# A helical minibinder against a *Plasmodiophora brassicae* glutaredoxin domain

The starting design is a 94-residue minibinder that rests two helices and their connecting loop against a glutaredoxin domain-containing protein from *Plasmodiophora brassicae*. All structures and binding effects described here are computed predictions, not experimental measurements.

Target sequence: MGSSSSKVQLTPEQVTDQYIKSAFIVMFSRTWCLYCKRLKKLLRQLNVDVAIIEVNKHENGSAIMNVLPSISGCQTTPQLFVGGQFVGGSDDVHRLHAEGKFLPLIEERRSSWNK

Starting binder sequence: NEEAEELAKDFRKLSPELLEDLVDNMIKMAKEPFAEEEPREFFEEIYHVAEEELKKNPGAEFLKELKESLRRAIEKASPEELYEMIKEIAKMLQ

The interface centres on the target's Trp32, a loop residue surrounded by binder Asn25 and Met29 from helix 2 and Glu38, Glu41, Phe42 and Glu45 from helix 3. Helix 3 also covers target Leu34 and Tyr35. Around this patch, binder Asp21, Asp24 and Glu32 form salt bridges with target Lys41, Lys37 and Lys57, respectively. Substitutions are made on the working design, the best so far, which at first is the starting sequence.

## 1. E32N

The prediction for E32N is that binding deteriorates. In the binder's loop, Glu32 pairs with target Lys57, whereas asparagine only grazes it. Shorter reach may matter here as much as charge, or more. The substitution is dropped.

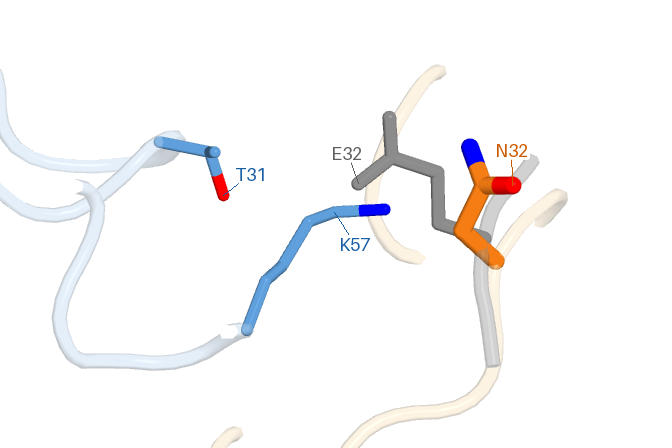
E32N beside target Thr31 and Lys57, with the old side chain gray, the new one orange and target residues blue. Dashes in these pictures mark polar contacts in a single prediction; a bond that most other predictions lack is treated as absent in the text.

## 2. L18A, E38K and E45L

The L18A/E38K/E45L variant is predicted to bind far less strongly. Originally, binder Leu18 brushes target Leu34 and Arg38, while binder Glu38 and Glu45 both supply hydrogen bonds. The variant cannot be placed reliably on the target, and this design alone cannot apportion the loss. None of the three is kept.

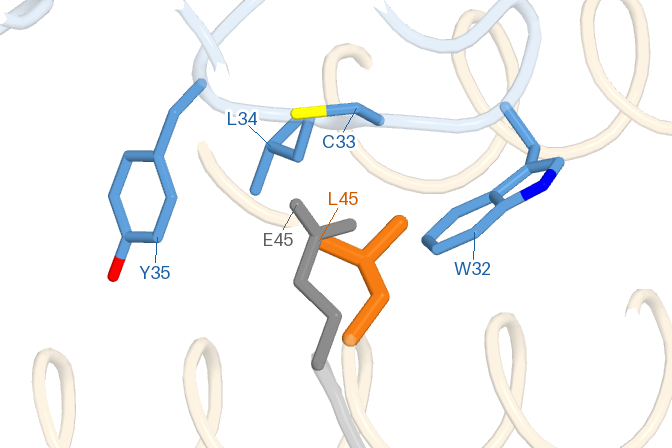
E45L laid onto the earlier pose, with target Trp32, Cys33, Leu34 and Tyr35.

## 3. D24W

The D24W variant is computed to bind the target worse. Asp24, on binder helix 2, lies against target Lys37 and forms a salt bridge that a neutral indole cannot reproduce. That is a plausible cause, although the variant's placement is uncertain. Aspartate stays.

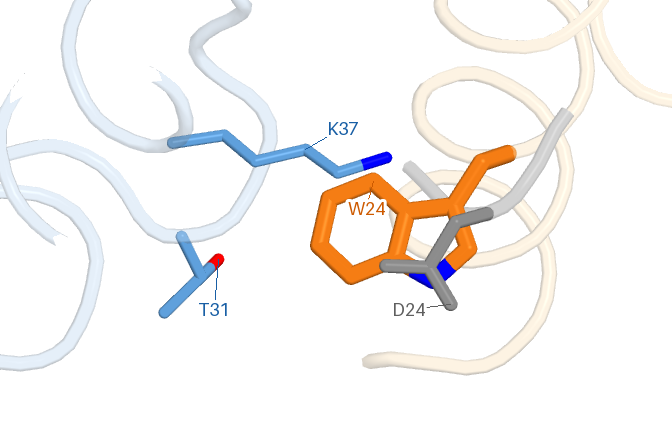
D24W with target Thr31 and Lys37.

## 4. N25Y, E32P and V49M

Together, N25Y, E32P and V49M are expected to lower affinity sharply. They replace the binder's hydrogen bond to the backbone of target Trp32, its salt bridge to target Lys57 and a valine touching target Leu34 and Tyr35. No dependable binding geometry emerges to show which matters most, and all are discarded.

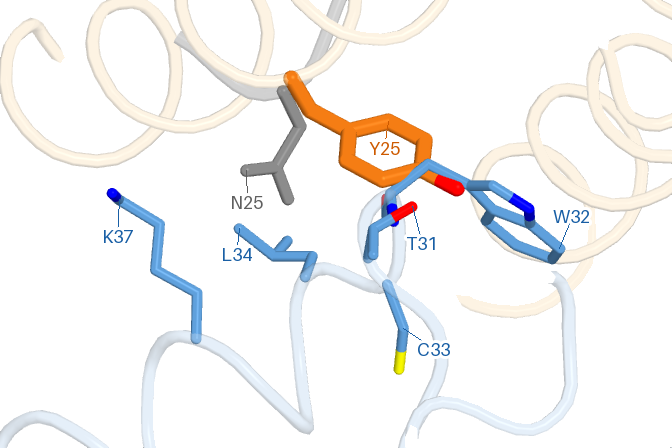
N25Y laid onto the earlier pose, near target Trp32, Leu34 and Lys37.

## 5. E38K

Against the working design, the E38K variant is modelled as a much weaker binder. Glu38, on binder helix 3, hydrogen-bonds to target Trp32 and Asn56. Lysine reverses the charge and cannot accept hydrogen bonds, which may explain why the variant finds no convincing fit. This substitution is thus damaging even without its partners from design 2, and is rejected.

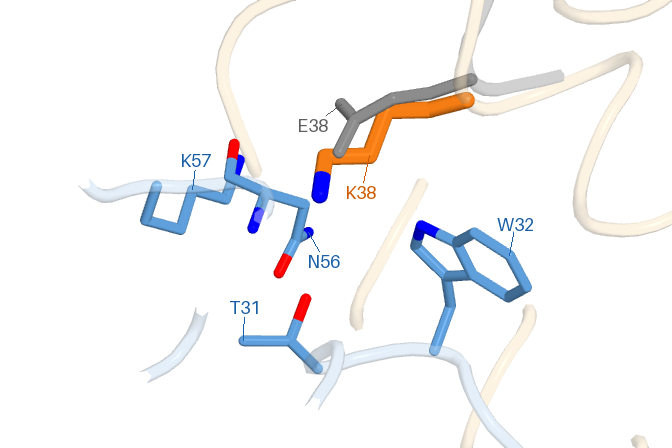
E38K laid onto the earlier pose, near target Trp32, Asn56 and Lys57.

## 6. L18F

For L18F, the takeaway is that predicted binding deteriorates severely. Leu18, on binder helix 2, makes only glancing contact with target Leu34 and Arg38, yet phenylalanine leaves the complex poorly defined. A rigid ring may be hard to accommodate, but the contacts do not explain so large a loss. Leucine stays.

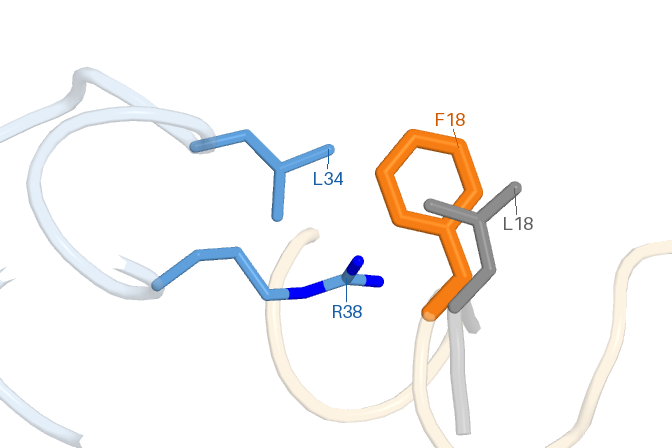
L18F laid onto the earlier pose, with target Leu34 and Arg38.

## 7. E17D, N25D and R72E

The E17D/N25D/R72E variant is expected to bind much less strongly. Of these binder residues, only Asn25 steadily contacts the target, at Trp32. Aspartate lacks its hydrogen-bond donor, a possible liability, but the variant's position is unresolved and the other substitutions may contribute. The working design stands.

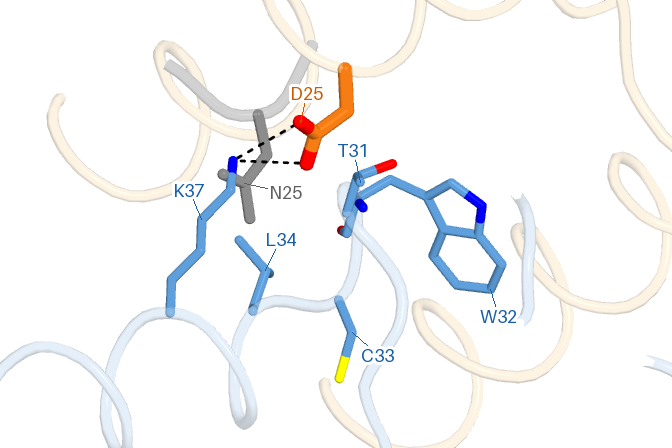
N25D near target Trp32, Cys33 and Leu34.

## 8. D24Y

The D24Y variant is computed to bind the target worse. Tyrosine merely skims target Lys37, where aspartate forms a salt bridge, and binder Asp21 also loses its bridge to target Lys41. Taken with D24W, this suggests that an aromatic ring is a poor exchange for an acid beside these lysines. It is not kept.

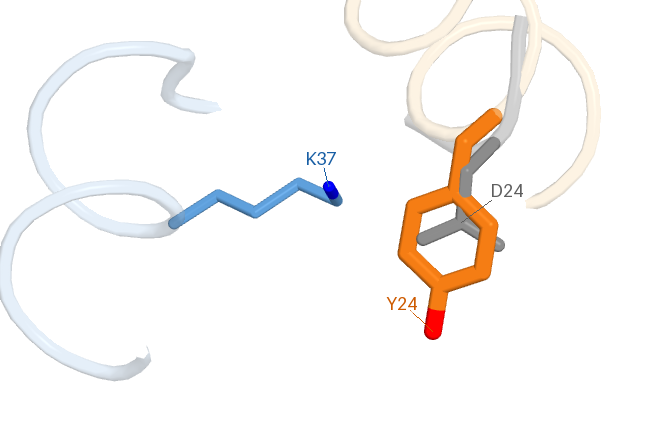
D24Y with target Lys37.

## 9. E32R

E32R in the binder is expected to leave affinity about intact. Arginine puts a like charge near target Lys57 in place of a salt bridge, and some packing against target Trp32 and Tyr35 disappears. A new backbone hydrogen bond from binder Glu36 to target Lys57 may compensate. The salt bridge appears dispensable, but with no gain, glutamate stays.

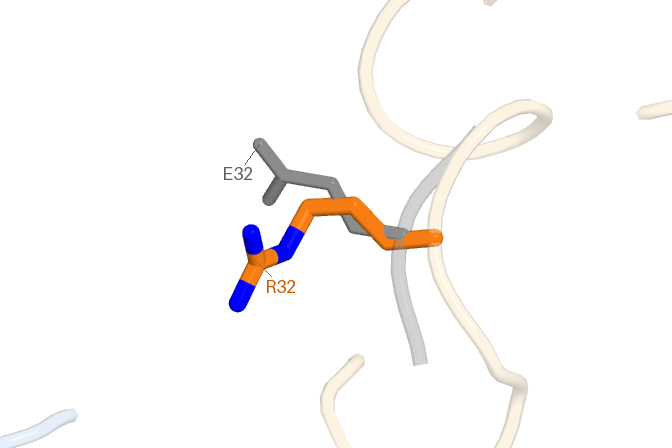
E32R with the old binder laid onto the new pose and no target residue near enough to draw.

## 10. N25T, E38D and F42M

Compared with the working design, N25T/E38D/F42M is predicted to bind far more weakly. All three binder positions originally touch target Trp32. Added branching, a shorter acid and a lost ring could each disturb the fit around it, but no trustworthy model of the complex is available to distinguish them. All are dropped.

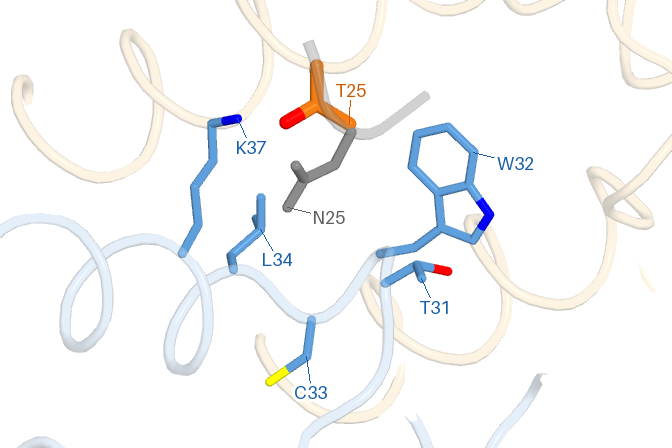
N25T near target Thr31, Trp32 and Leu34.

## 11. L18I, E38S and V49L

With L18I, E38S and V49L, computed binding deteriorates. The binder shifts: Ile18 and Leu49 now meet target Trp32, whereas their predecessors lie by target Leu34. Binder Ser38 just brushes that leucine, without glutamate's hydrogen bonds, and the salt bridge from binder Asp21 to target Lys41 is lost. The new register seems a poorer match and is not adopted.

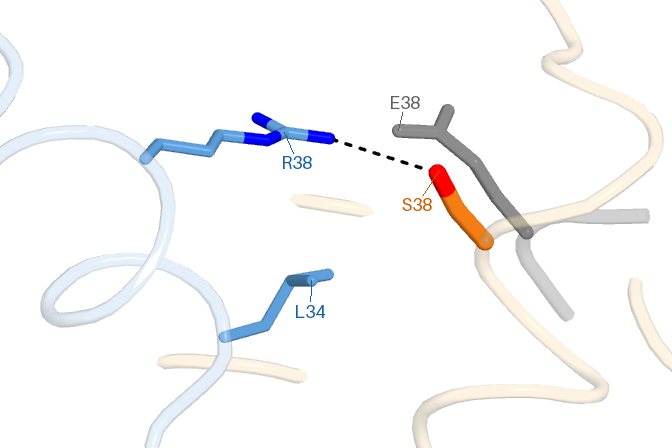
E38S with target Leu34 and Arg38, the old binder laid onto the new pose.

## 12. D21S

The D21S variant is predicted to bind less strongly. Asp21, on binder helix 2, rests against target Leu34 and Lys37 and pairs with target Lys41. Serine loses the pairing and scarcely reaches the other two, while binder Glu45 loses its packing against target Tyr35. Both charge and reach seem useful, so aspartate remains.

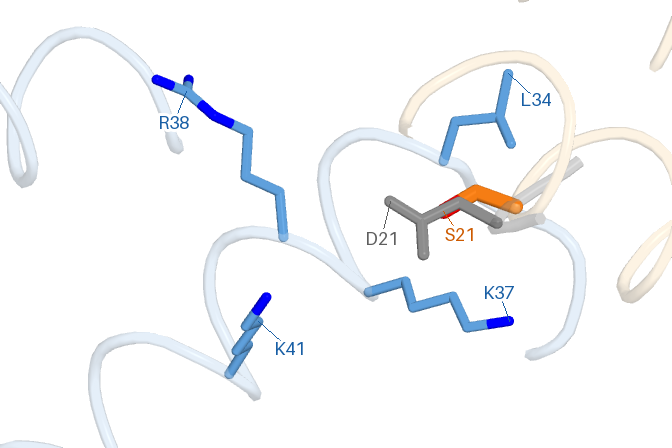
D21S with target Leu34, Lys37, Arg38 and Lys41.

## 13. E17Q

The E17Q variant is computed to bind the target far worse. Glu17, on binder helix 2, has no persistent target contact, and the variant cannot be confidently positioned, so contacts do not explain the result. Longer-range attraction to target Arg38 and Lys41 is one possibility. Glutamate is retained.

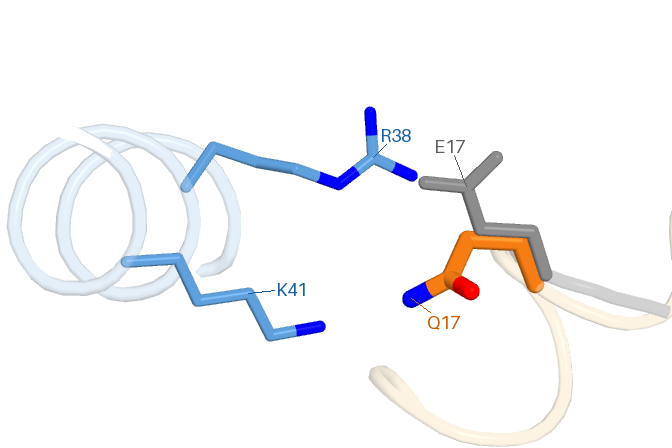
E17Q laid onto the earlier pose, with target Arg38 and Lys41.

## 14. L22F

L22F in the binder is expected to lower affinity. Phenylalanine on helix 2 turns a marginal contact with target Leu34 into real packing, but binder Asp21 loses its salt bridge to target Lys41. The added bulk may displace its neighbours, and the substitution is declined.

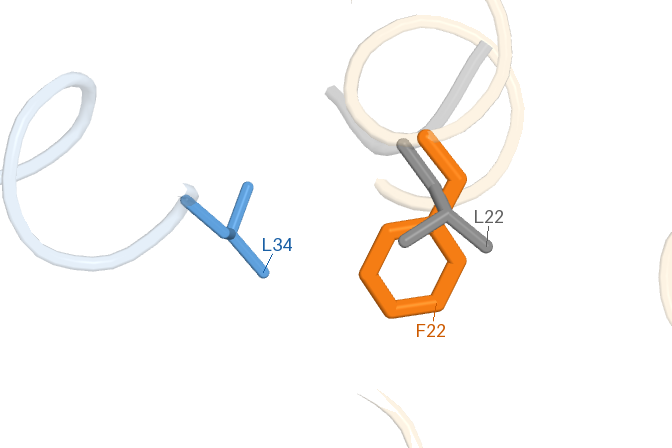
L22F with target Leu34.

## 15. E45L

Relative to the working design, E45L is modelled to bind much more weakly. Glu45, on binder helix 3, lies along target Trp32 through Tyr35 and hydrogen-bonds to the backbone of target Leu34. Leucine yields no well-defined complex, plausibly because it would cover that backbone without offering a polar partner. Like E38K, it is harmful on its own and is rejected.

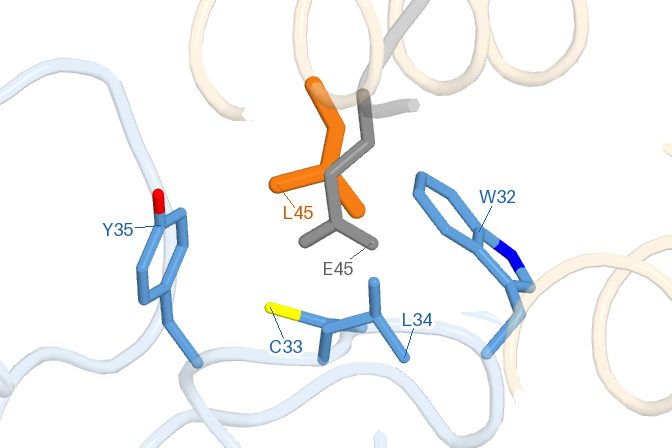
E45L with target Trp32, Cys33, Leu34 and Tyr35.

## 16. L22I, N25W and E32Y

The prediction for L22I, N25W and E32Y is that binding deteriorates. The binder moves, bringing Ile22 against target Leu34 and spreading Trp25 over target Trp32, Leu34 and Lys37. This extra packing apparently fails to repay the loss of position 25's hydrogen bond and of the salt bridges to target Lys37 and Lys57. The working design is unchanged.

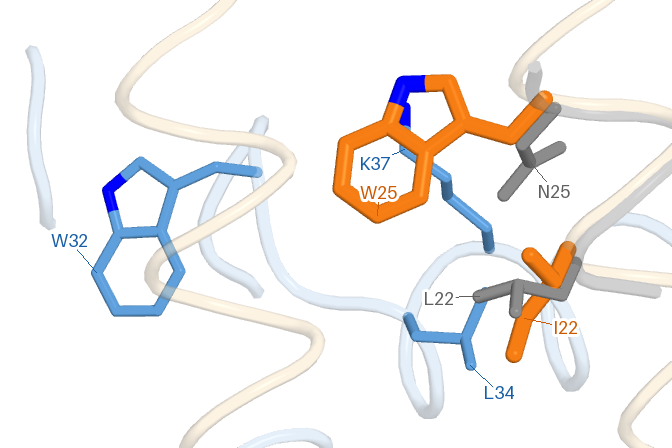
N25W and L22I with target Trp32, Leu34 and Lys37, the old binder laid onto the new pose.

## 17. E45Q

The E45Q variant is predicted to bind more strongly. Glutamine keeps the hydrogen bond to the backbone of target Leu34, though not the packing against that residue, and still touches target Trp32, Cys33 and Tyr35. A neutral amide generally costs less to remove from water than a carboxylate, which may account for the gain. E45Q enters the working design.

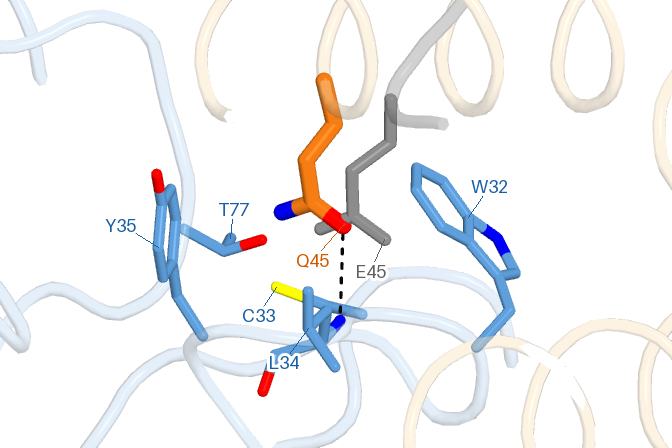
E45Q with target Trp32, Cys33, Leu34, Tyr35 and Thr77.

## 18. D24E, N25S and F42L

The D24E/N25S/F42L variant is computed to bind the target far better than the E45Q working design. Binder Glu24 preserves the salt bridge to target Lys37, and binder Ser25 preserves both packing and the backbone hydrogen bond at target Trp32. Binder Leu42 touches that tryptophan, as phenylalanine does, and also reaches target Leu34.

Nearby, binder Lys28 leaves the like charge of target Lys37 and settles against target Trp32, while binder Glu32 gains packing and a hydrogen bond with target Thr31. Smaller side chains may allow a closer fit, although no single substitution can be credited. All three are carried forward.

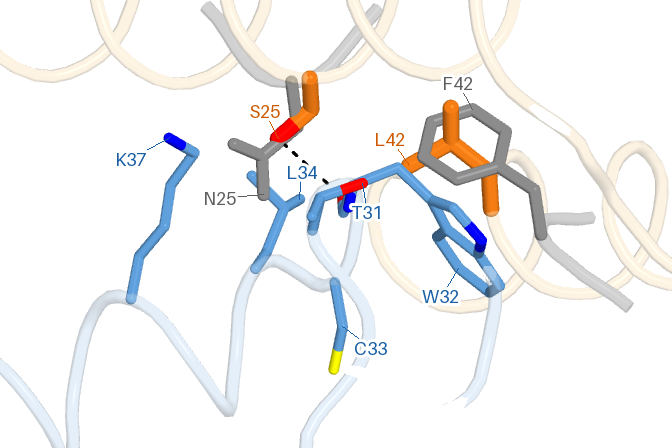
N25S and F42L near target Thr31, Trp32, Leu34 and Lys37.

## 19. K28E, S69L and L82I

K28E, S69L and L82I are expected to leave affinity essentially intact. Binder Glu28 lies against target Thr31 and Trp32 just as lysine does, suggesting that this contact depends little on charge. Binder positions 69 and 82, on helices 4 and 5, have no lasting target contact before or after. Binder Glu32 loses its contacts with target Thr31 and its packing against target Lys57, at no evident net cost. None of the substitutions is adopted.

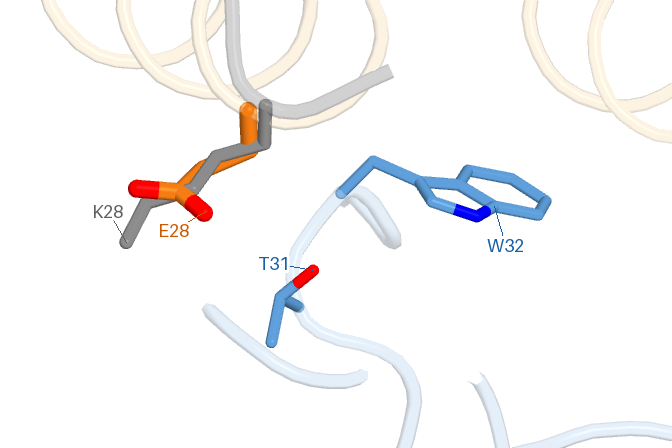
K28E with target Thr31 and Trp32.

## The resulting binder

The best overall is design 18, which carries D24E, N25S, F42L and E45Q. It has a confidently modelled interface and is predicted to bind far better than the starting design.

Final binder sequence: NEEAEELAKDFRKLSPELLEDLVESMIKMAKEPFAEEEPRELFEQIYHVAEEELKKNPGAEFLKELKESLRRAIEKASPEELYEMIKEIAKMLQ

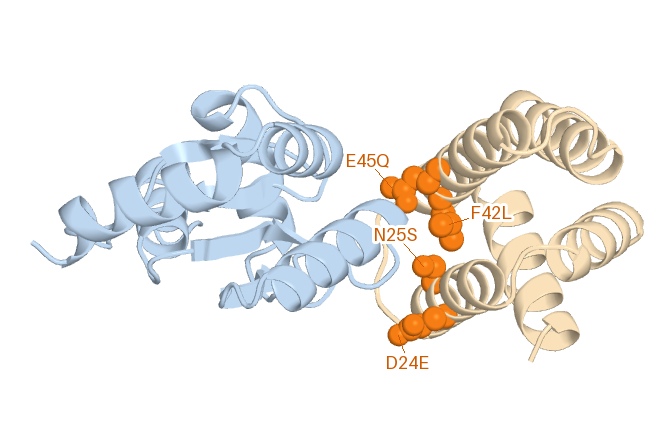
The whole final complex, with the target pale blue, the binder pale orange and side chains that differ from the start as orange spheres.

## What this target wants from a binder

The predictions favor a close enclosure of target Trp32 and Leu34 that also satisfies their backbone polar groups. On the binder, Ser25, Lys28, Met29 and Leu42 surround the tryptophan, while Leu22 and Leu42 meet the leucine. Position 45 does best with glutamine, neutral yet able to hydrogen-bond. A small polar residue at 25 and an aliphatic one at 42 are favored in combination with Glu24, although their separate contributions are unknown.

Around this centre, the predictions favor acids facing the target's basic rim. Binder Asp21, Glu24 and Glu52 pair with target Lys41, Lys37 and Arg38, respectively. Binder Glu38 and Glu41 both pair with target Arg30, and the former also hydrogen-bonds to target Trp32. Binder Glu17 is worth keeping despite having no clear partner, whereas charge appears more negotiable at binder positions 28 and 32.

The predictions disfavor lysine at binder position 38, leucine at 45, serine at 21 and aromatic rings at 18, 22 or 24. Rings at 25 also fare poorly, though they are tested only alongside other substitutions. On this surface, added bulk appears to be a poor trade for an established hydrogen bond or salt bridge.